The surface this binder covers is mostly helical, with a few loop residues alongside, and it mixes hydrophobic side chains with many acidic ones. It belongs to a GntR family transcriptional regulator from Eubacteriales.

Target sequence: MDLIVTSASATPLYEQIEQQIKNMILNGELSQGAPLPSIRMLAKELRVSIITVKRAYDDLEAEGFLETAPSKGTFVAIQNMELIRNIAVAQIEEKIAEAVASSRAIKMSLDELLEIVSLLYRDMEEEAQSPSPSKAP

Starting design, a 63-residue minibinder: SEERKEEMKALIEEAIEKMRKLAKKGNIEELQRLFRKTYILAEKNNADESDIRELARAFNELS

The two are predicted to dock like this:
């Protein structure tokens, strides 16, 4: 797990850890049921206190992103599919709202915006189906 | 600011109550839309993490 934290930020270290793990779950980089490092191992890797990592893990578990089991340790929650999906959709909706606002500022029609969205979506589907040939150009 | 965080806390508490009422009526789609709008608003306005956790916990219990 590749997290990057800094004491130079105004954001507390535990919050930096929380947000990065949350984002990895929401973007699918960490799958449901995926194991997380132990608190001790992650604290060592990041050179932060165990208390800092524990705070981040506890907060994420309280929010429903992580689960802990005595024999399995900490892992991405399996039983919170609707929560995780709805948070991801909320973030998608926010990005779309930003694009809508920008498109309206230049007086783009709804039809033109929808065409752009359709083309981008189709392009990404094609890359997922045959990623190697697209690197040739 | 503390004023912005108290405003967000009040909004989150109100949203949770509305979500509970929507769940009782079986209006799941509206419940989900209310959750999504509230979650993004809370994030954008730097609501306290404890209040955001309460919102998420409530949604998880109701969905």
């Amino acid at each position: 797990m590749d997290l990057i934290v800094t004491s130079a930020s105004a954001t507390p270290l535990y919050e930096q850890i929380e947000q990065q793990i949350k984002n990895m779950i929401l973007n699918g980089e960490l799958s449901q049921g995926a194991p997380l490092p132990s608190i001790r191992m992650l604290a060592k890797e990041l050179r932060v206190s165990i208390i800092t990592v524990k705070r981040a893990y506890d907060d994420l578990e309280a929010e429903g992103f992580l689960e802990t089991a005595p024999s399995k340790g900490t892992f991405v929650a399996i039983q919170n599919m609707e929560l995780i999906r709805n948070i991801a959709v909320a973030q998608i909706e926010e990005k779309i709202a930003e694009a809508v606002a920008s498109s309206r500022a230049i007086k783009m029609s709804l039809d033109e915006l929808l065409e752009i969205v359709s083309l981008l979506y189709r392009d990404m589907e094609e890359e997922a189906q045959s990623p190697s040939p697209s690197k040739a150009p | 600011s503390e004023e912005r965080k108290e405003e967000m806390k009040a909004l989150i508490e109100e949203a949770i109550e509305k979500m509970r009422k929507l769940a009782k009526k079986g209006n799941i789609e509206e419940l989900q839309r209310l959750f999504r709008k509230t979650y993004i608003l809370a994030e954008k306005n730097n609501a306290d993490e404890s209040d955001i956790r309460e919102l998420a916990r409530a949604f998880n219990e109701l969905s």

Every structure and outcome here is computed, not measured. Each mutant edits the best binder so far, the incumbent, and is compared with it.

Problem: Do A10K, Q32K and R53K make this binder stickier in the model? Binder A10 has no steady target contact, Q32 hydrogen-bonds to target E82, and R53 forms a salt bridge with target D59.

Solution: No, it is predicted to be about equally sticky, so the starting design stays. K32 gains a salt bridge to target E82, while K53 keeps the bridge to target D59 but leaves E63. Small gains and losses may cancel.

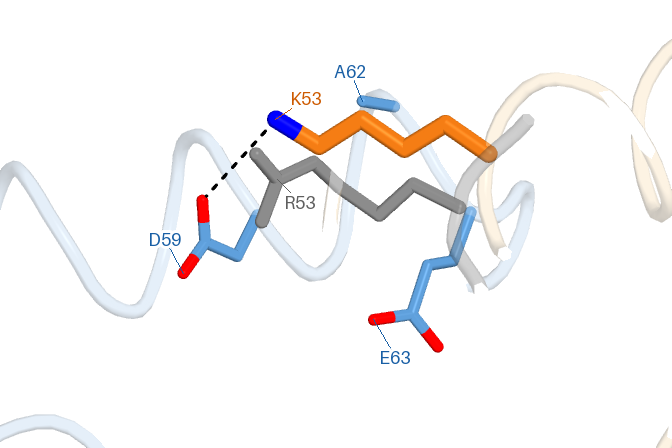
R53K beside target D59, A62 and E63, with the old side chain gray, the new one orange and target residues blue. Only one of the repeated predictions is pictured each time, with dashes for its possible hydrogen bonds; the discussion ignores those that don't recur across predictions.

Problem: What's the call on Y39E with R57Q: keep, cut or indifferent? Binder Y39 hydrogen-bonds to target E63 and rests against I87; binder R57 only grazes target A62.

Solution: Cut; predicted binding worsens sharply, and no reliable bound structure emerges. A likely cause is swapping an aromatic ring for a negative charge near target E63, though neither edit is tested alone.

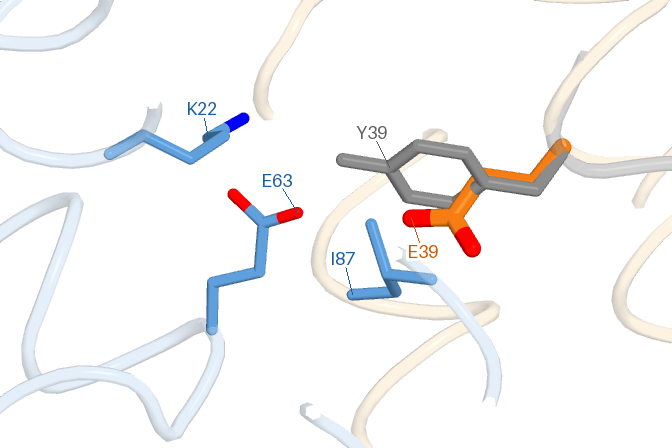
Y39E overlaid on the incumbent's pose, with target K22, E63 and I87.

Problem: Would you expect K44V, R53Y and F59I to loosen the hold? Binder K44 and R53 pair with target E94 and D59 respectively, and binder F59 lies against target E82, L83 and N86.

Solution: Yes, the predicted hold loosens greatly. The model cannot place the binder with confidence, plausibly because two positive charges and a broad ring disappear together.

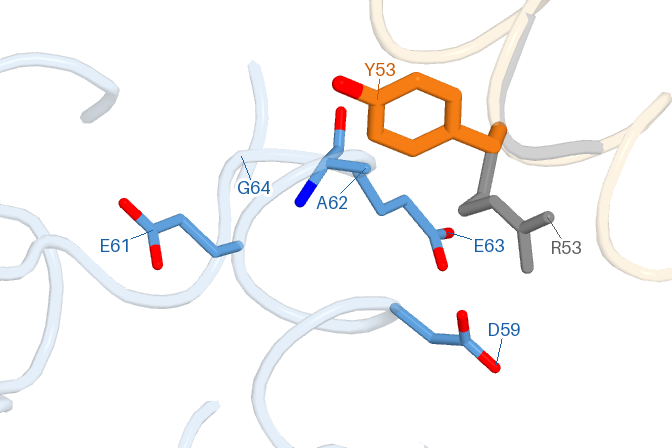
R53Y overlaid on the incumbent's pose, with target D59, A62 and E63.

Problem: What would you expect from F35L with K44P? Binder F35 sits against target L83, N86 and I87, and binder K44 bridges to target E94.

Solution: Expect much weaker binding, with no dependable docking. Proline may distort the binder's second helix as well as removing a charge, and leucine may cover less of the target than phenylalanine.

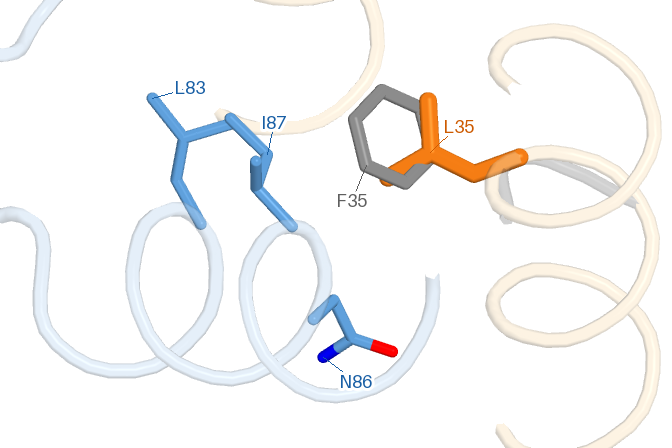
F35L overlaid on the incumbent's pose, with target L83, N86 and I87.

Problem: Do Q32K and E49P bring stronger predicted binding than the incumbent's? Binder Q32 touches target E82 and N86, while E49, in the binder's third helix, sits near target E15 and E18.

Solution: Yes, stronger binding is predicted, and this mutant becomes the incumbent. K32 forms a salt bridge with target E82, P49 makes no steady contact, and binder A56 leaves target E63. Since the earlier mutant carrying Q32K shows no gain, relief of repulsion between glutamates is a plausible explanation, but neither edit is isolated.

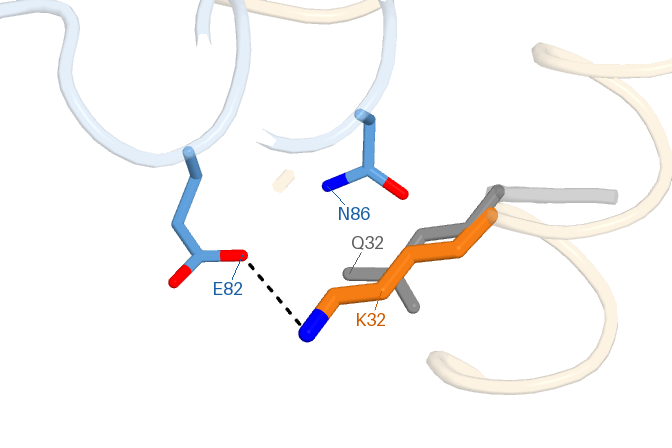
Q32K beside target E82 and N86.

Problem: Should you prioritize Y39L, F59L and N60Q? Binder Y39 touches target I87, binder F59 spans target E82, L83 and N86, and binder N60 hydrogen-bonds to target N80.

Solution: No, deprioritize them; computed binding falls steeply. L39 and Q60 keep their partners, but L59 loses target E82. Elsewhere, binder I40 loses target Q91, and binder R53 its bridge to target D59. Replacing two rings with smaller leucines may unsettle the wider fit.

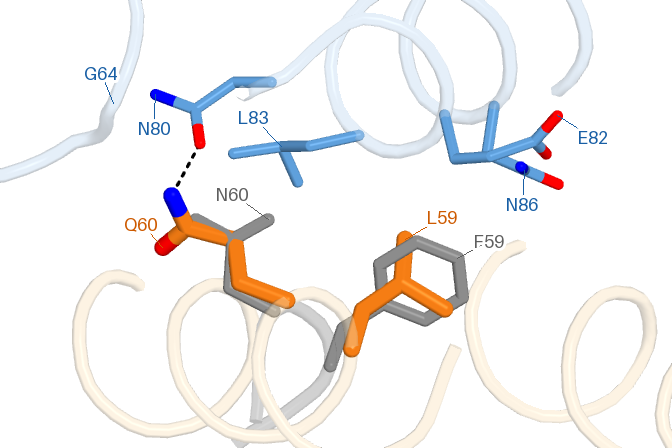
F59L and N60Q beside target N80, E82, L83 and N86.

Problem: Do R36V, I40L and F59T make the modelled binder stickier? Binder R36 hydrogen-bonds to target N86, lies along V89 and A90, and bridges to E93. Binder I40 touches target A90, Q91 and E94, and binder F59 covers target L83.

Solution: No, it is predicted to be far less sticky, with no convincing complex. Valine and threonine are probably too short to replace the arginine and the ring.

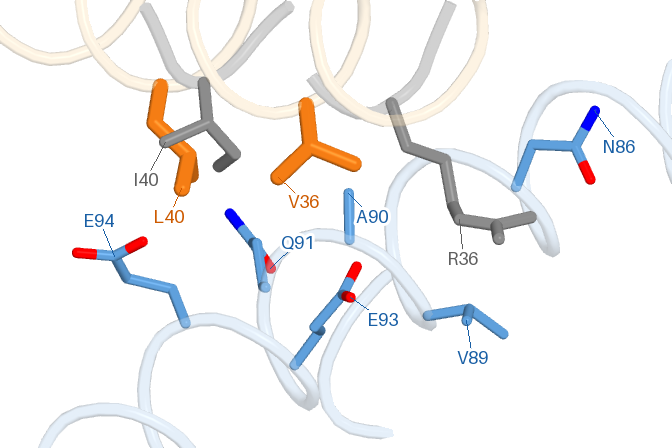
R36V and I40L beside target N86, A90, E93 and E94.

Problem: Keep, cut or indifferent on F35L with F59Y? Both binder phenylalanines press against target L83 and N86.

Solution: Cut; modelled binding is far worse, and the binder's placement becomes uncertain. This shared patch may be sensitive to shape, with leucine leaving a gap or tyrosine's hydroxyl crowding it.

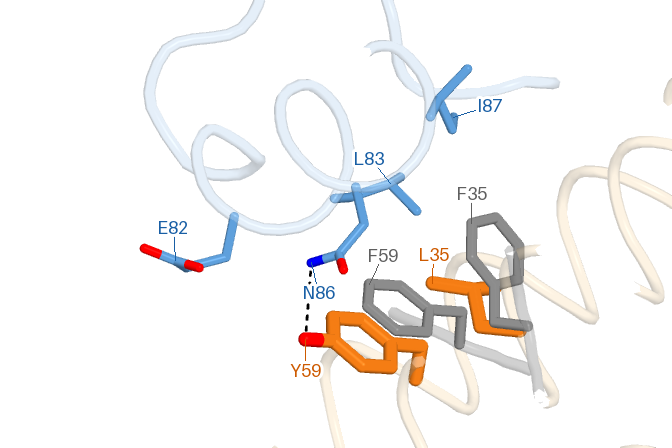
F59Y and F35L beside target E82, L83, N86 and I87.

Problem: Would you expect K32R, R36N and A56L to loosen the hold? Binder K32 and R36 bridge to target E82 and E93 respectively, and binder A56 now touches target L83.

Solution: Yes, the computed hold is far looser, leaving no trustworthy contacts to inspect. R32 keeps its position's charge, so one suspect is N36, which lacks arginine's charge and reach.

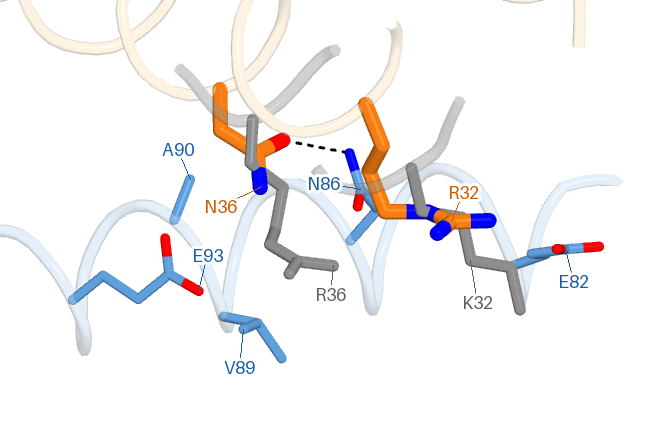
R36N and K32R beside target E82, N86 and E93.

Problem: What would you expect from R36M, I40F and R53Y? Binder R36 and I40 share target A90, and binder R53 now bridges to target D59 and E63.

Solution: Expect much weaker binding. The model finds no clear way to seat the binder, perhaps because two arginines are withdrawn from an acidic surface while bulky rings are added.

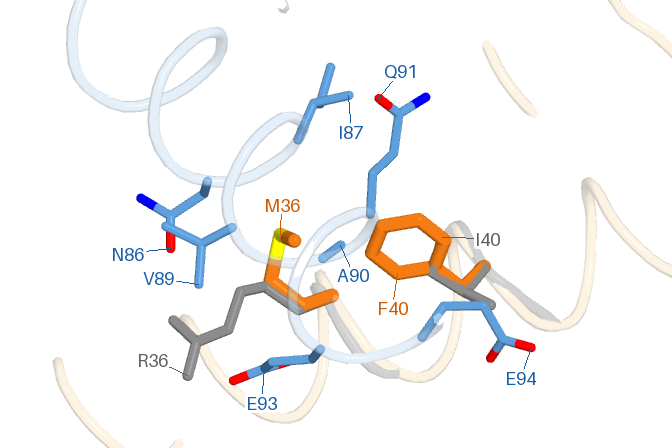
R36M and I40F overlaid on the incumbent's pose, with target N86, A90, E93 and E94.

Problem: Do I40F and R53Q beat the incumbent's predicted binding? Binder I40 nestles against target A90, Q91 and E94, and binder R53 pairs with target D59 and E63.

Solution: No, predicted binding weakens. F40 touches only target E94, and Q53 meets target A62 and E63 without salt bridges. Binder E43 gains a bridge to target K22, but binder K44 loses target E94. The ring may fit poorly, and neutral glutamine cannot replace the charge pairing.

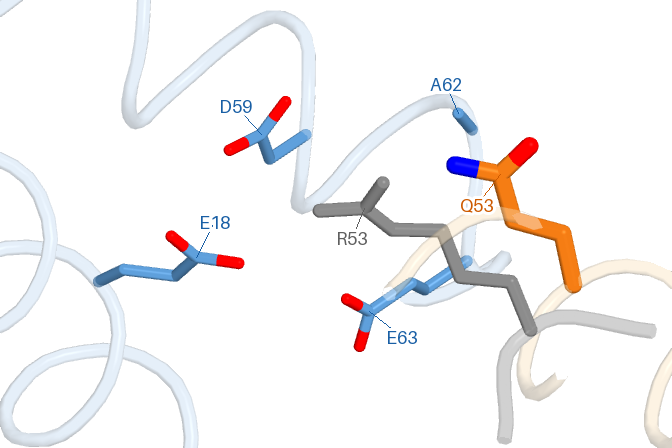
R53Q beside target E18, D59, A62 and E63.

Problem: Should K32W, F35L and R36E be a priority? Binder K32 pairs with target E82, binder R36 with target E93, and binder F35 contacts target L83, N86 and I87.

Solution: No; predicted binding drops heavily, without a credible bound arrangement. Neither new residue can preserve those salt bridges, and E36 probably repels target E93, while L35 again removes a ring.

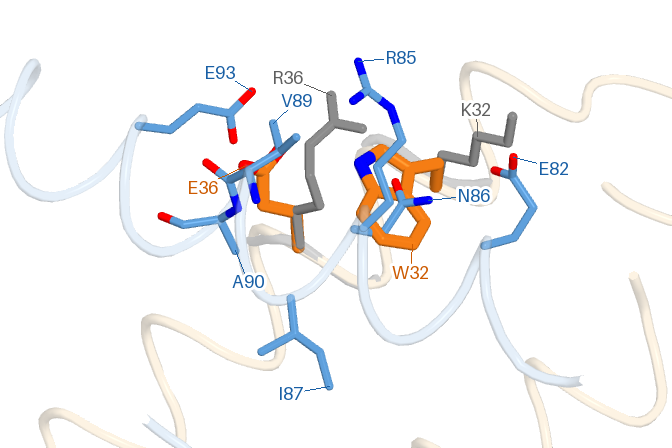
K32W and R36E overlaid on the incumbent's pose, with target E82, N86 and E93.

Problem: Do R36Y and R53I make the binder stickier in the model? The two arginines reach target E93 on one side of the site, and target D59 and E63 on the other.

Solution: No, the prediction is far less sticky, and the docking is unresolved. Uncharged bulk seems a poor substitute for arginine at one or both positions.

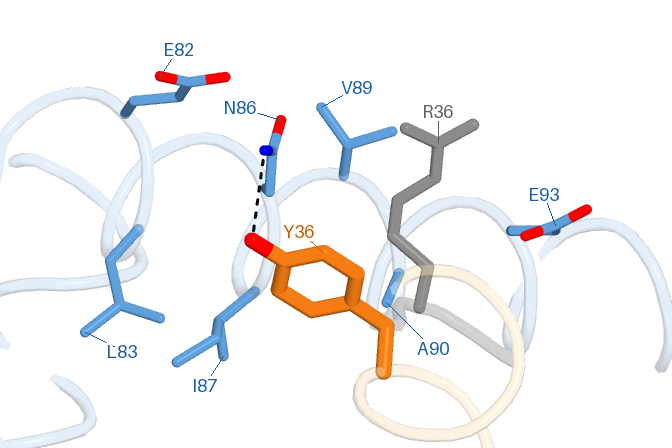
R36Y beside target N86, V89, A90 and E93.

Problem: What's the call on L34V, A56M and N60V: keep, cut or indifferent? Binder L34 has no steady target contact. Binder A56 and N60 touch target L83, and N60 also hydrogen-bonds to target N80.

Solution: Keep; predicted binding improves, making this the incumbent. M56 spans target E63 and L83, and V60 rests against target N80 and L83 without the hydrogen bond. Binder Y39 gains hydrogen bonds to target K22 and E63, and binder E43 bridges to that lysine, though binder R53 loses its bridge to target D59. Fuller hydrophobic packing around target L83 may explain the gain, but the three edits cannot be separated.

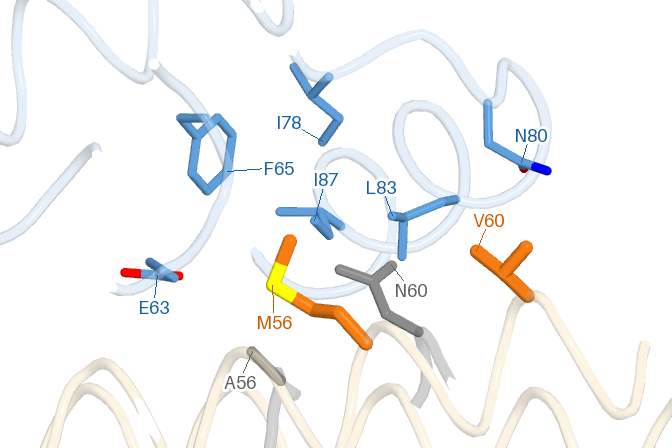
A56M and N60V beside target E63, F65, I78, N80 and L83.

Problem: Would you expect E43K and M56Q to loosen the hold? Binder E43 pairs with target K22 but lies near the like-charged E63; binder M56 touches target E63 and L83.

Solution: Yes, the modelled hold loosens greatly. K43 bridges to target E63 but now faces the positive K22. Q56 retains only target L83, and binder Y39 loses its hydrogen bond to target K22. Reversing the charge seems to trade one repulsion for another, and glutamine may be too polar for methionine's place.

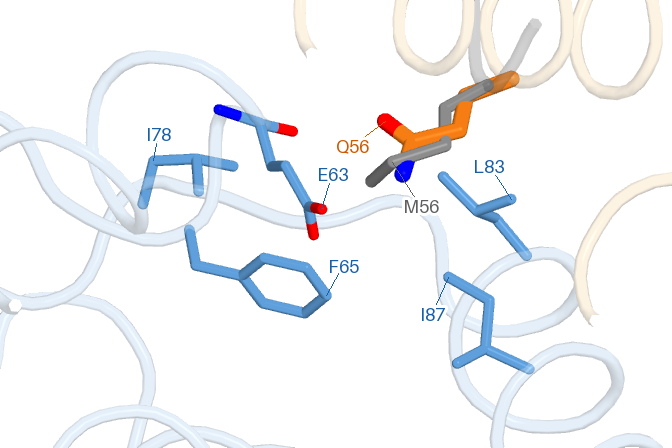
M56Q beside target E63, F65, I78, L83 and I87.

Problem: What would you expect from E43R with I52M? Binder E43 bridges to target K22, and binder I52 leans on target E63.

Solution: Expect much weaker binding. Without a reliable complex the cause is unclear, but R43 may repel target K22, or M52 may disturb the local packing.

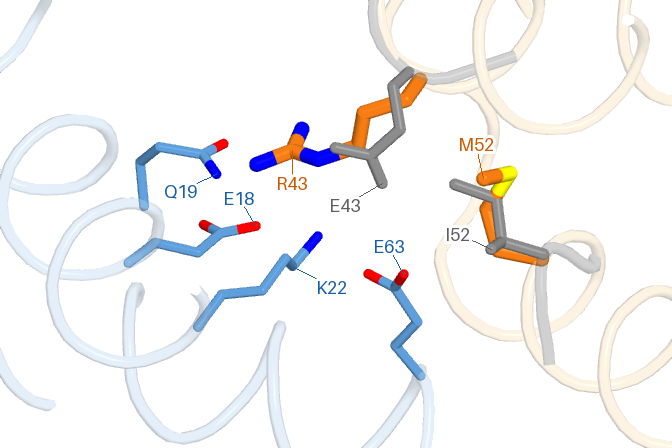
E43R and I52M overlaid on the incumbent's pose, with target E18, Q19, K22 and E63.

The best design overall carries Q32K, L34V, E49P, A56M and N60V. It is predicted to bind far better than the start, with a confidently modelled interface.

Final sequence: SEERKEEMKALIEEAIEKMRKLAKKGNIEELKRVFRKTYILAEKNNADPSDIRELMRAFVELS

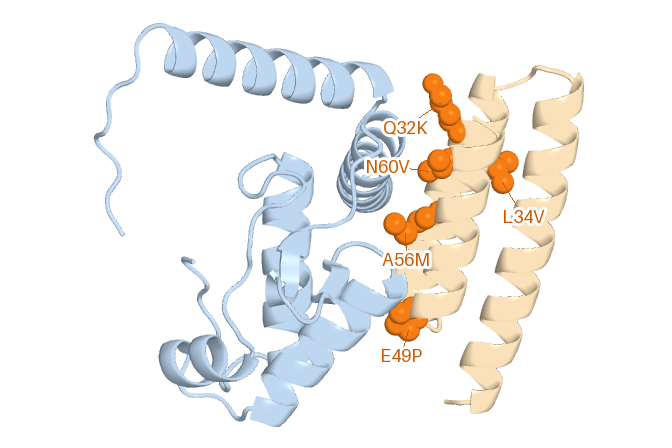
The whole final complex, with the target pale blue, the binder pale orange and side chains that differ from the start as orange spheres.

The predictions favor a hydrophobic center over target L83 and I87: aromatic rings at binder positions 35, 39 and 59, supported by M56 and V60, with I40 further along against target A90. Around it, they favor positive side chains at binder positions 32, 36 and 44, facing target E82, E93 and E94. Arginine or lysine suits binder position 53 near target D59 and E63, glutamate suits position 43 opposite target K22, and uncharged proline suits position 49.

Because edits come in groups, these preferences are inferences. With that caution, the predictions argue against shrinking the central rings, replacing binder R36, putting a bulky ring at position 40 or proline at 44, and making position 43 positive.